Reading a nanobody interface on a bacterial XRE regulator

A glutamine on a helix sits at the heart of this site, with small hydrophobic residues, a threonine and an aspartate nearby. It belongs to the target, a bacterial transcriptional regulator of the XRE family.

Target sequence: MTLLSMQKLTIQPGRPPGTPTYESEPALAFGRAVRAARVAQGVAQDDFAFQAGISRSHMGKIERGEHVPTLPLILKIATALGISASELMAATEKNLNSGSELQGSP

Starting nanobody: QLQLQESGPGLVKPSETLSLTCTVSGGSVSSSKVFWGWIRQPPGKGLEWIGHIMYGRWPMYNPSLENRVTISVDTSKNQFSLKLSSVTAADTAVYYCARALLFRLKYDHRGQGTLVTVSS

Computed backbone of the complex, before any changes:
């Protein structure tokens, strides 16, 4: 596999209104993993946001893939889900791989 | 039966650090899937969440306070603590320690509260 495209992406573009400032596929994959784990535990989004120490609005954006959390916030979210951050990332990767090529590639 | 009791100075000078301890009896601060928290009520205002910690995990703080707050656990004394630095008169409040179970909506136990006044 030829890995050509990664150098071409700009991380800090000047963006038009309505354009995401982040990569949306990882954000959507992460948000789906968080929502699935929260729903599986029977926890309302408000209670979950409270236990993770962030606003309901911010948690909603994360679950919808509209915001990418920082590493400290990922750790807090995993704690509030009652799972490890590694489990949360594994679920995130499964969501990424379900719609992408090279699934199962080391 | 779980009981929580706040202790610490009731008077703190401006710019200094407010330091409180919560002693837990009838349970363990190292219990899994339990959040140990601090909340406060300034005079004439509603309850404000300060933060909480699950033993062995990263603490969680109210964003408006996070630059000044440290919450920690001392398993040897079965206690958890609050430090709030650089206090002003706005930090005068009744401070409560509290417990929440993971996946529950609200704190299900709290102490009686202790008034901390910030004054010269």
């Amino acid at each position: 596999m030829t890995l050509l495209s990664m150098q071409k992406l700009t991380i800090q573009p000047g963006r038009p209104p309505g354009t995401p400032t982040y990569e949306s596929e990882p954000a959507l994959a992460f948000g789906r993993a968080v929502r699935a784990a929260r729903v599986a535990q029977g926890v309302a989004q408000d209670d979950f946001a409270f236990q993770a120490g962030i606003s309901r609005s911010h948690m909603g954006k994360i679950e919808r893939g509209e915001h990418v959390p920082t590493l400290p916030l990922i750790l807090k979210i995993a704690t509030a889900l009652g799972i490890s951050a590694s489990e949360l990332m594994a679920a995130t990767e499964k969501n990424l791989n379900s719609g992408s090529e090279l699934q199962g590639s080391p | 039966q779980l009981q929580l009791q706040e202790s610490g100075p009731g008077l703190v000078k401006p710019s200094e650090t407010l330091s409180l301890t919560c002693t837990v009896s009838g349970g363990s601060v190292s219990s899994s899937k339990v959040f140990w928290g601090w909340i406060r009520q300034p005079p004439g205002k509603g309850l404000e969440w300060i933060g909480h910690i699950m033993y062995g995990r990263w603490p969680m703080y109210n964003p408006s306070l996070e630059n000044r707050v440290t919450i920690s656990v001392d398993t040897s004394k079965n206690q958890f603590s609050l430090k709030l630095s650089s206090v002003t008169a706005a930090d005068t409040a009744v401070y409560y320690c509290a417990r929440a179970l993971l996946f529950r909506l609200k704190y299900d136990h709290r102490g009686q509260g202790t008034l901390v006044t910030v004054s010269s």

All structures here are models, and all binding effects are computed from them rather than measured. Numbering runs sequentially along each chain, without an antibody scheme.

That glutamine, target Gln51, meets all three of the nanobody's binding loops, CDR1 to CDR3. Each candidate makes substitutions in the best binder so far, called the reference.

What happens with Leu102Ile and Phe103Asp in CDR3?

Prediction: Computed binding goes down. In the reference, Leu102 rests on target Ala80, and Phe103 lies against target Gln41, Val43 and Leu81. The candidate cannot be placed reliably. A charged aspartate probably suits this largely nonpolar patch poorly, though isoleucine may contribute.

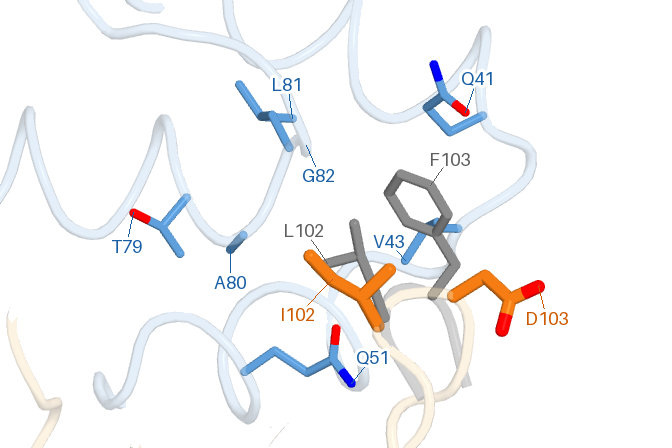
Phe103Asp and Leu102Ile are laid onto the reference pose near Val43, Ala80 and Leu81, with old side chains gray, new ones orange and target residues blue. In every panel, a dashed line is a polar contact in that particular model; the description keeps to bonds found in a majority of the models.

How do Met60Ile in CDR2 and Ala100Asn in CDR3 fare?

Prediction: The candidate scores far above the start and becomes the reference, carrying both substitutions forward. Ile60 keeps methionine's contacts with target Ala52, Lys76 and Thr79. Where alanine only grazes target Gln51, Asn100 hydrogen-bonds to it. Pairing two amides plausibly helps, as may the less flexible isoleucine, but their shares cannot be separated.

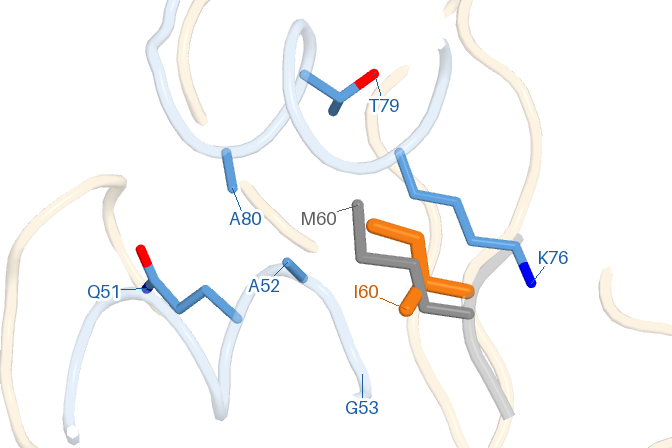
Met60Ile is shown with target Ala52, Lys76 and Thr79.

What follows from Leu101Trp and Tyr107Trp in CDR3?

Prediction: The effect is negative. Leu101's backbone hydrogen bond to target Gln51 gives way to a glancing contact, and binder Asn100 loses its bond too. Tyr107 brushes target Phe50, whereas Trp107 finds no steady partner. The bulky rings may shift the loop off the glutamine.

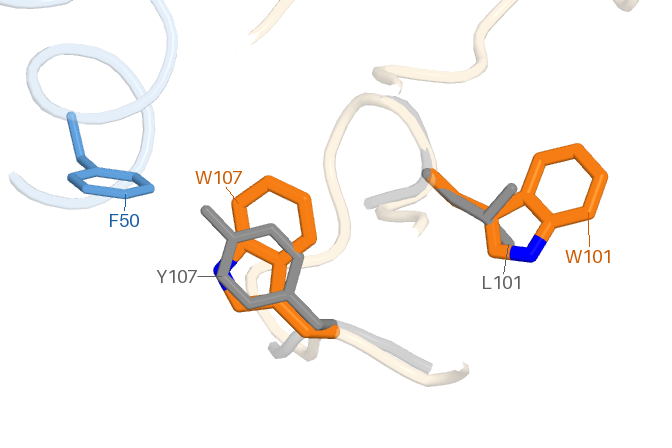
Leu101Trp and Tyr107Trp appear with target Phe50.

Where do Arg104Glu and Leu105Asn in CDR3 leave the design?

Prediction: It scores far below the reference. Arg104 lightly touches target Gln51 and Leu105 leans on target Asp47, but their replacements have no dependable placement. One possible cause is repulsion between the new glutamate and that aspartate.

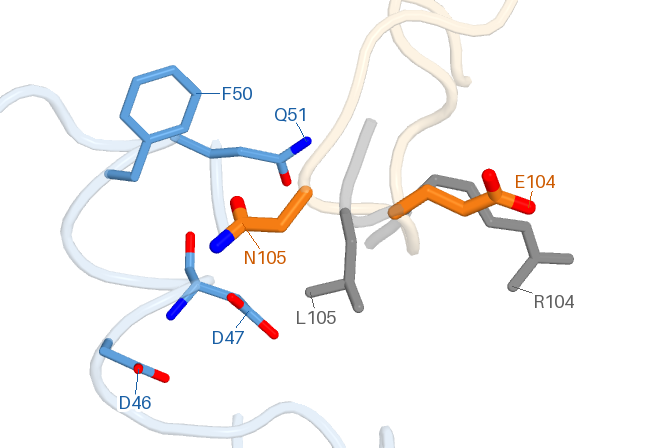
Leu105Asn and Arg104Glu are overlaid on the reference pose beside target Asp46, Asp47 and Gln51.

What about Arg57Asp in CDR2 with Asn100Leu in CDR3?

Prediction: Computed binding drops sharply. In the reference, Arg57 lies against target Thr79 and hydrogen-bonds both to it and to the backbone of target Ile83. No trustworthy pose emerges, but aspartate presumably cannot replace that long hydrogen-bond donor, and leucine's side chain cannot reproduce Asn100's bond to target Gln51.

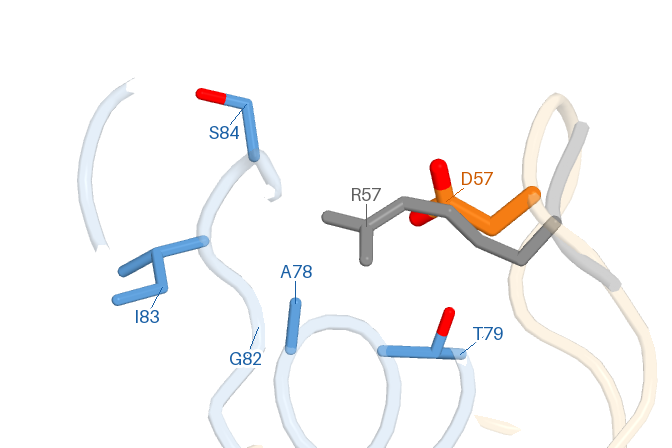
Arg57Asp is drawn with target Thr79 and Ile83.

How does Arg57Leu in CDR2 combine with Phe103Tyr in CDR3?

Prediction: The pair underperforms badly in silico, and its pose is uncertain. Leucine cannot supply arginine's side-chain bonds to target Thr79 and Ile83. Tyrosine keeps the ring but adds a hydroxyl, which may sit awkwardly by target Val43 and Leu81.

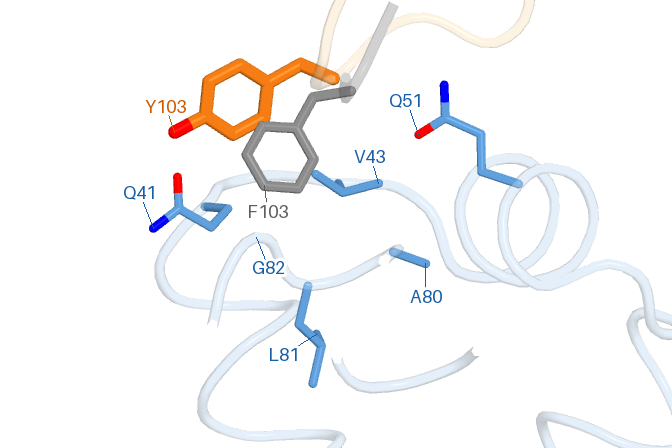
Phe103Tyr is superimposed on the reference pose near target Gln41, Val43 and Leu81.

What do Trp58Tyr in CDR2 and Phe103Gly in CDR3 do?

Prediction: The candidate scores below the reference. Tyr58 settles against target Leu75 and Lys76, which tryptophan only skims. Gly103 keeps the backbone bond to target Gln51 but gives up the ring's contacts with Gln41, Val43 and Leu81. That loss seems to outweigh the new packing.

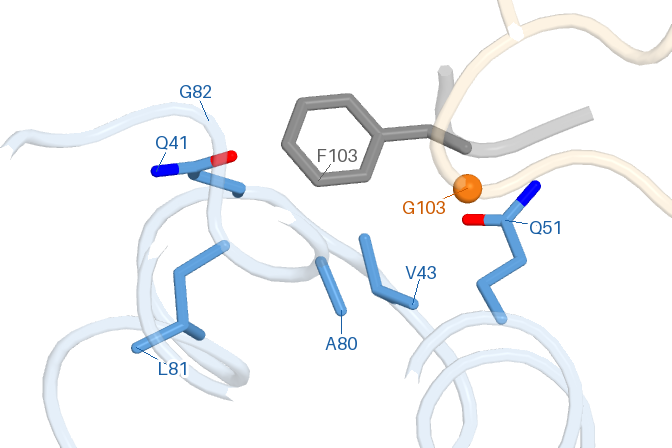
Phe103Gly is shown with target Gln41, Val43, Gln51 and Leu81.

Which way do Arg57Gly in CDR2 and Leu102Thr in CDR3 move the design?

Prediction: The effect is strongly negative, with no reliable pose. Glycine has no side chain to reach target Thr79 and Ile83, while threonine offers target Ala80 less nonpolar surface than leucine. Either could matter.

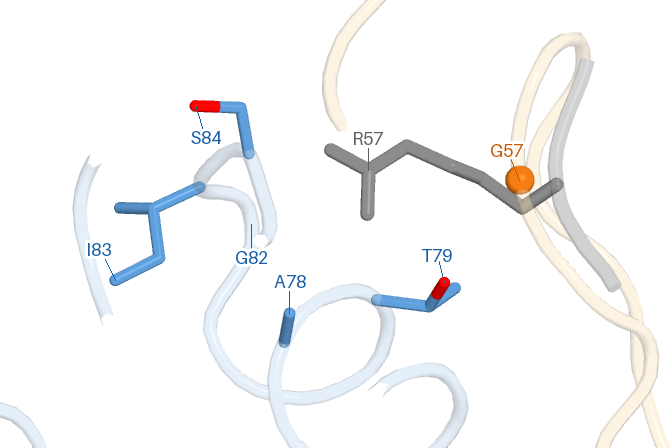
Arg57Gly appears beside target Thr79, Gly82 and Ile83.

What comes of Phe35Gly in CDR1 and Leu105His in CDR3?

Prediction: Computed binding falls steeply. Glycine removes a ring that covers target Gln51 and Thr79, and may also loosen the backbone. Histidine replaces the leucine against target Asp47, but the model is too uncertain to show its contacts.

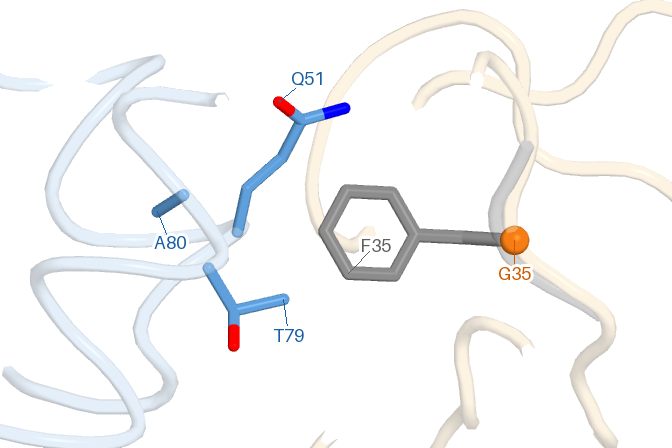
Phe35Gly is laid onto the reference pose by target Gln51, Thr79 and Ala80.

How do Ile60His in CDR2 and Phe103Ser in CDR3 compare with the reference?

Prediction: They score far below it, and the binder's position is unresolved. Both put polar groups where hydrophobic side chains meet the target, Ile60 around Ala52 and Thr79, and Phe103 around Val43 and Leu81. Poorer packing is a likely cost.

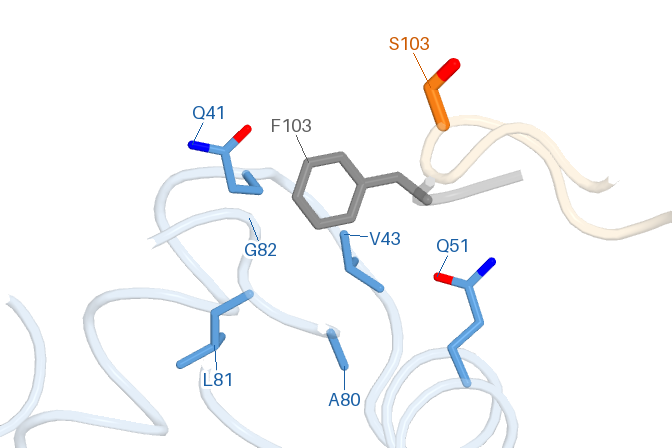
Phe103Ser is overlaid on the reference pose near target Val43 and Leu81.

What if Phe35Leu in CDR1 accompanies Arg57Glu in CDR2?

Prediction: The candidate underperforms by a wide margin in silico and has no credible pose. Leucine offers target Gln51 and Thr79 no flat ring. Glutamate reverses arginine's charge and cannot ordinarily donate hydrogen bonds, probably forfeiting those to target Thr79 and Ile83.

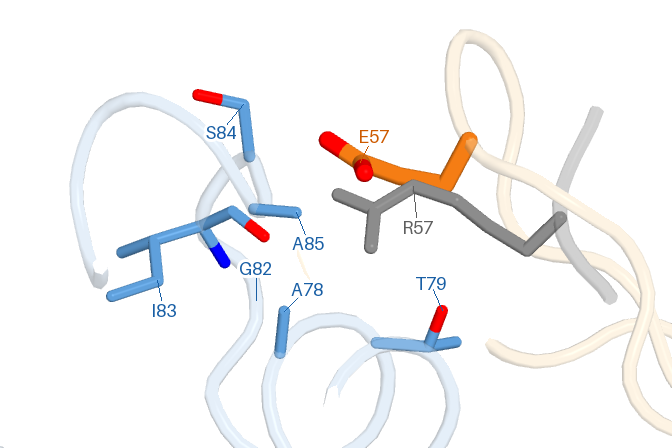
Arg57Glu is drawn with target Thr79, Ile83 and Ser84.

How does CDR3 respond to Leu102Ile and Phe103Met?

Prediction: Computed binding goes far down. Both residues stay hydrophobic, so shape may matter against target Ala80, Val43 and Leu81. With no dependable pose, the contacts cannot explain the size of the drop.

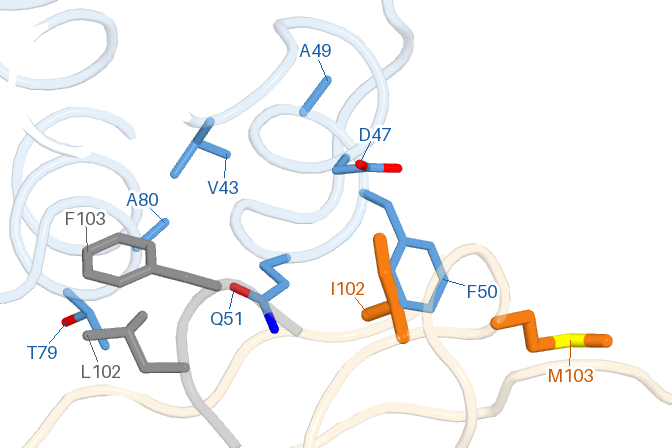
Phe103Met and Leu102Ile are superimposed on the reference pose near target Val43, Gln51 and Ala80.

What results from Lys33Thr in CDR1 and Leu102Thr in CDR3?

Prediction: The effect is large and negative, and the pose is doubtful. Lys33 hardly reaches target Gly82, while Leu102 sits against target Ala80. Losing the leucine is the likelier cause, though neither substitution is tested alone.

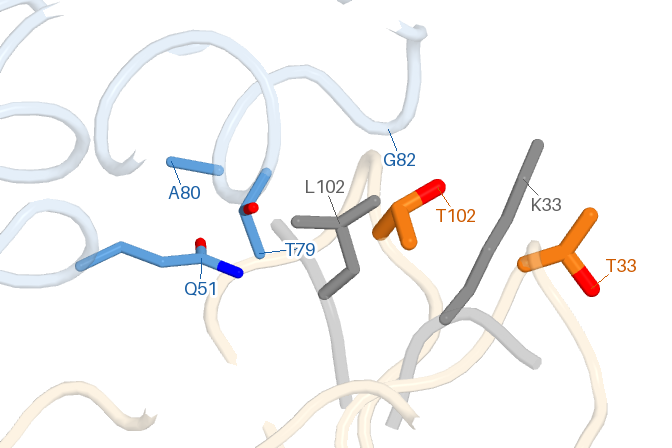
Leu102Thr and Lys33Thr appear with target Ala80 and Gly82.

What happens when Arg57Gly in CDR2 joins Phe103Gly in CDR3?

Prediction: The candidate scores far below the reference. Gly57 merely brushes target Thr79, and Gly103 retains only its backbone bond to target Gln51. Binder Met54 and Leu102 also lose their packing against target Thr79 and Ala80, respectively. Binder Trp58 gains packing with target Leu75 and a backbone bond to Thr79, and binder Ile60 now meets Gln51, but these apparently cannot compensate.

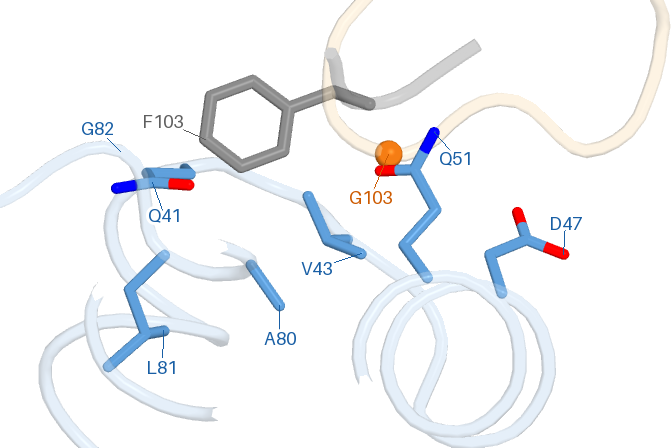
Phe103Gly is shown among target Val43, Gln51, Ala80 and Leu81.

How do Arg57His in CDR2 and Phe103Thr in CDR3 perform?

Prediction: Computed binding goes down heavily, with no convincing placement. Histidine may be too short to bridge target Thr79 and Ile83, and threonine too small to span target Val43 and Leu81.

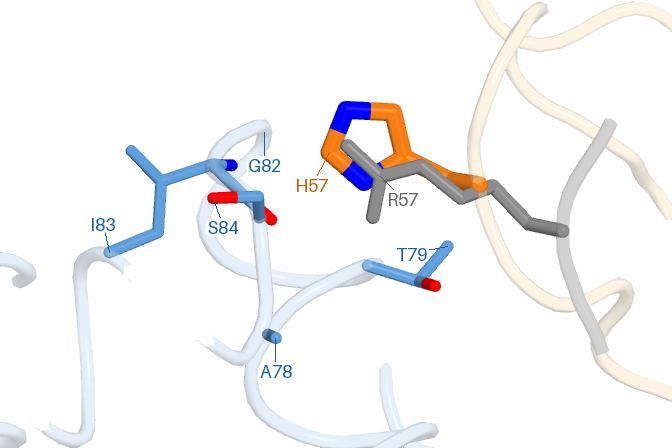
Arg57His is drawn beside target Thr79 and Ile83.

What do Tyr61Thr in CDR2 and Leu105Arg in CDR3 bring?

Prediction: The candidate outperforms the reference in silico and replaces it. Position 61 only skims target Gly53 with either side chain. Arg105 keeps leucine's packing against target Asp47 and adds a salt bridge to it. This pairing of opposite charges is the likely benefit, although a contribution from Thr61 cannot be excluded.

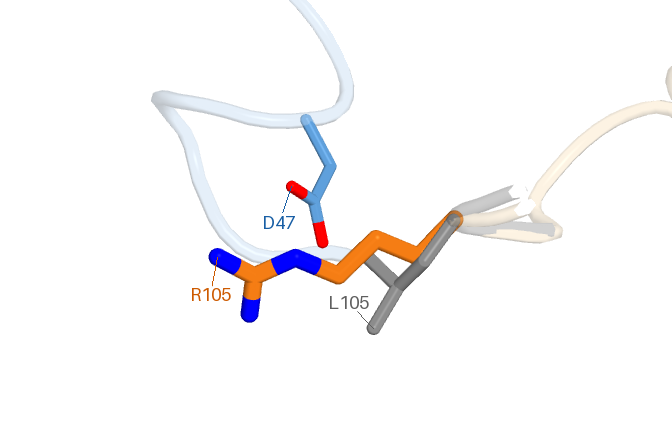
Leu105Arg is shown with target Asp47.

The best design overall carries Met60Ile, Tyr61Thr, Ala100Asn and Leu105Arg. It scores far above the start, with a confidently modelled interface.

Final nanobody: QLQLQESGPGLVKPSETLSLTCTVSGGSVSSSKVFWGWIRQPPGKGLEWIGHIMYGRWPITNPSLENRVTISVDTSKNQFSLKLSSVTAADTAVYYCARNLLFRRKYDHRGQGTLVTVSS

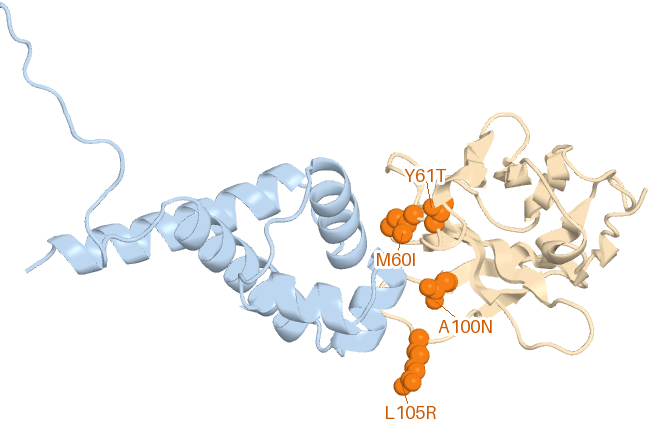
The final complex shows the target in pale blue and the binder in pale orange, with side chains that differ from the start as orange spheres.

The predictions favor a binder that surrounds target Gln51, with an aromatic Phe35 against it, His52 bonded to its backbone, and further hydrogen bonds from the Asn100 amide and the backbone at 101, 103 and 104. They favor well-fitting hydrophobic side chains nearby: Ile60 on target Ala52, Lys76 and Thr79, Leu102 on Ala80, and Phe103 on Gln41, Val43 and Leu81. Binder Trp49 and Met54 add packing but are never varied. Long, positive side chains suit two positions, with Arg57 bonding to target Thr79 and Ile83, and Arg105 pairing with Asp47.

Because substitutions come in pairs, each preference is an inference. Within that limit, the predictions favor leaving binder Phe35, Arg57, Leu102 and Phe103 intact, and avoiding tryptophans at 101 and 107 and acidic residues at 57, 103 and 104.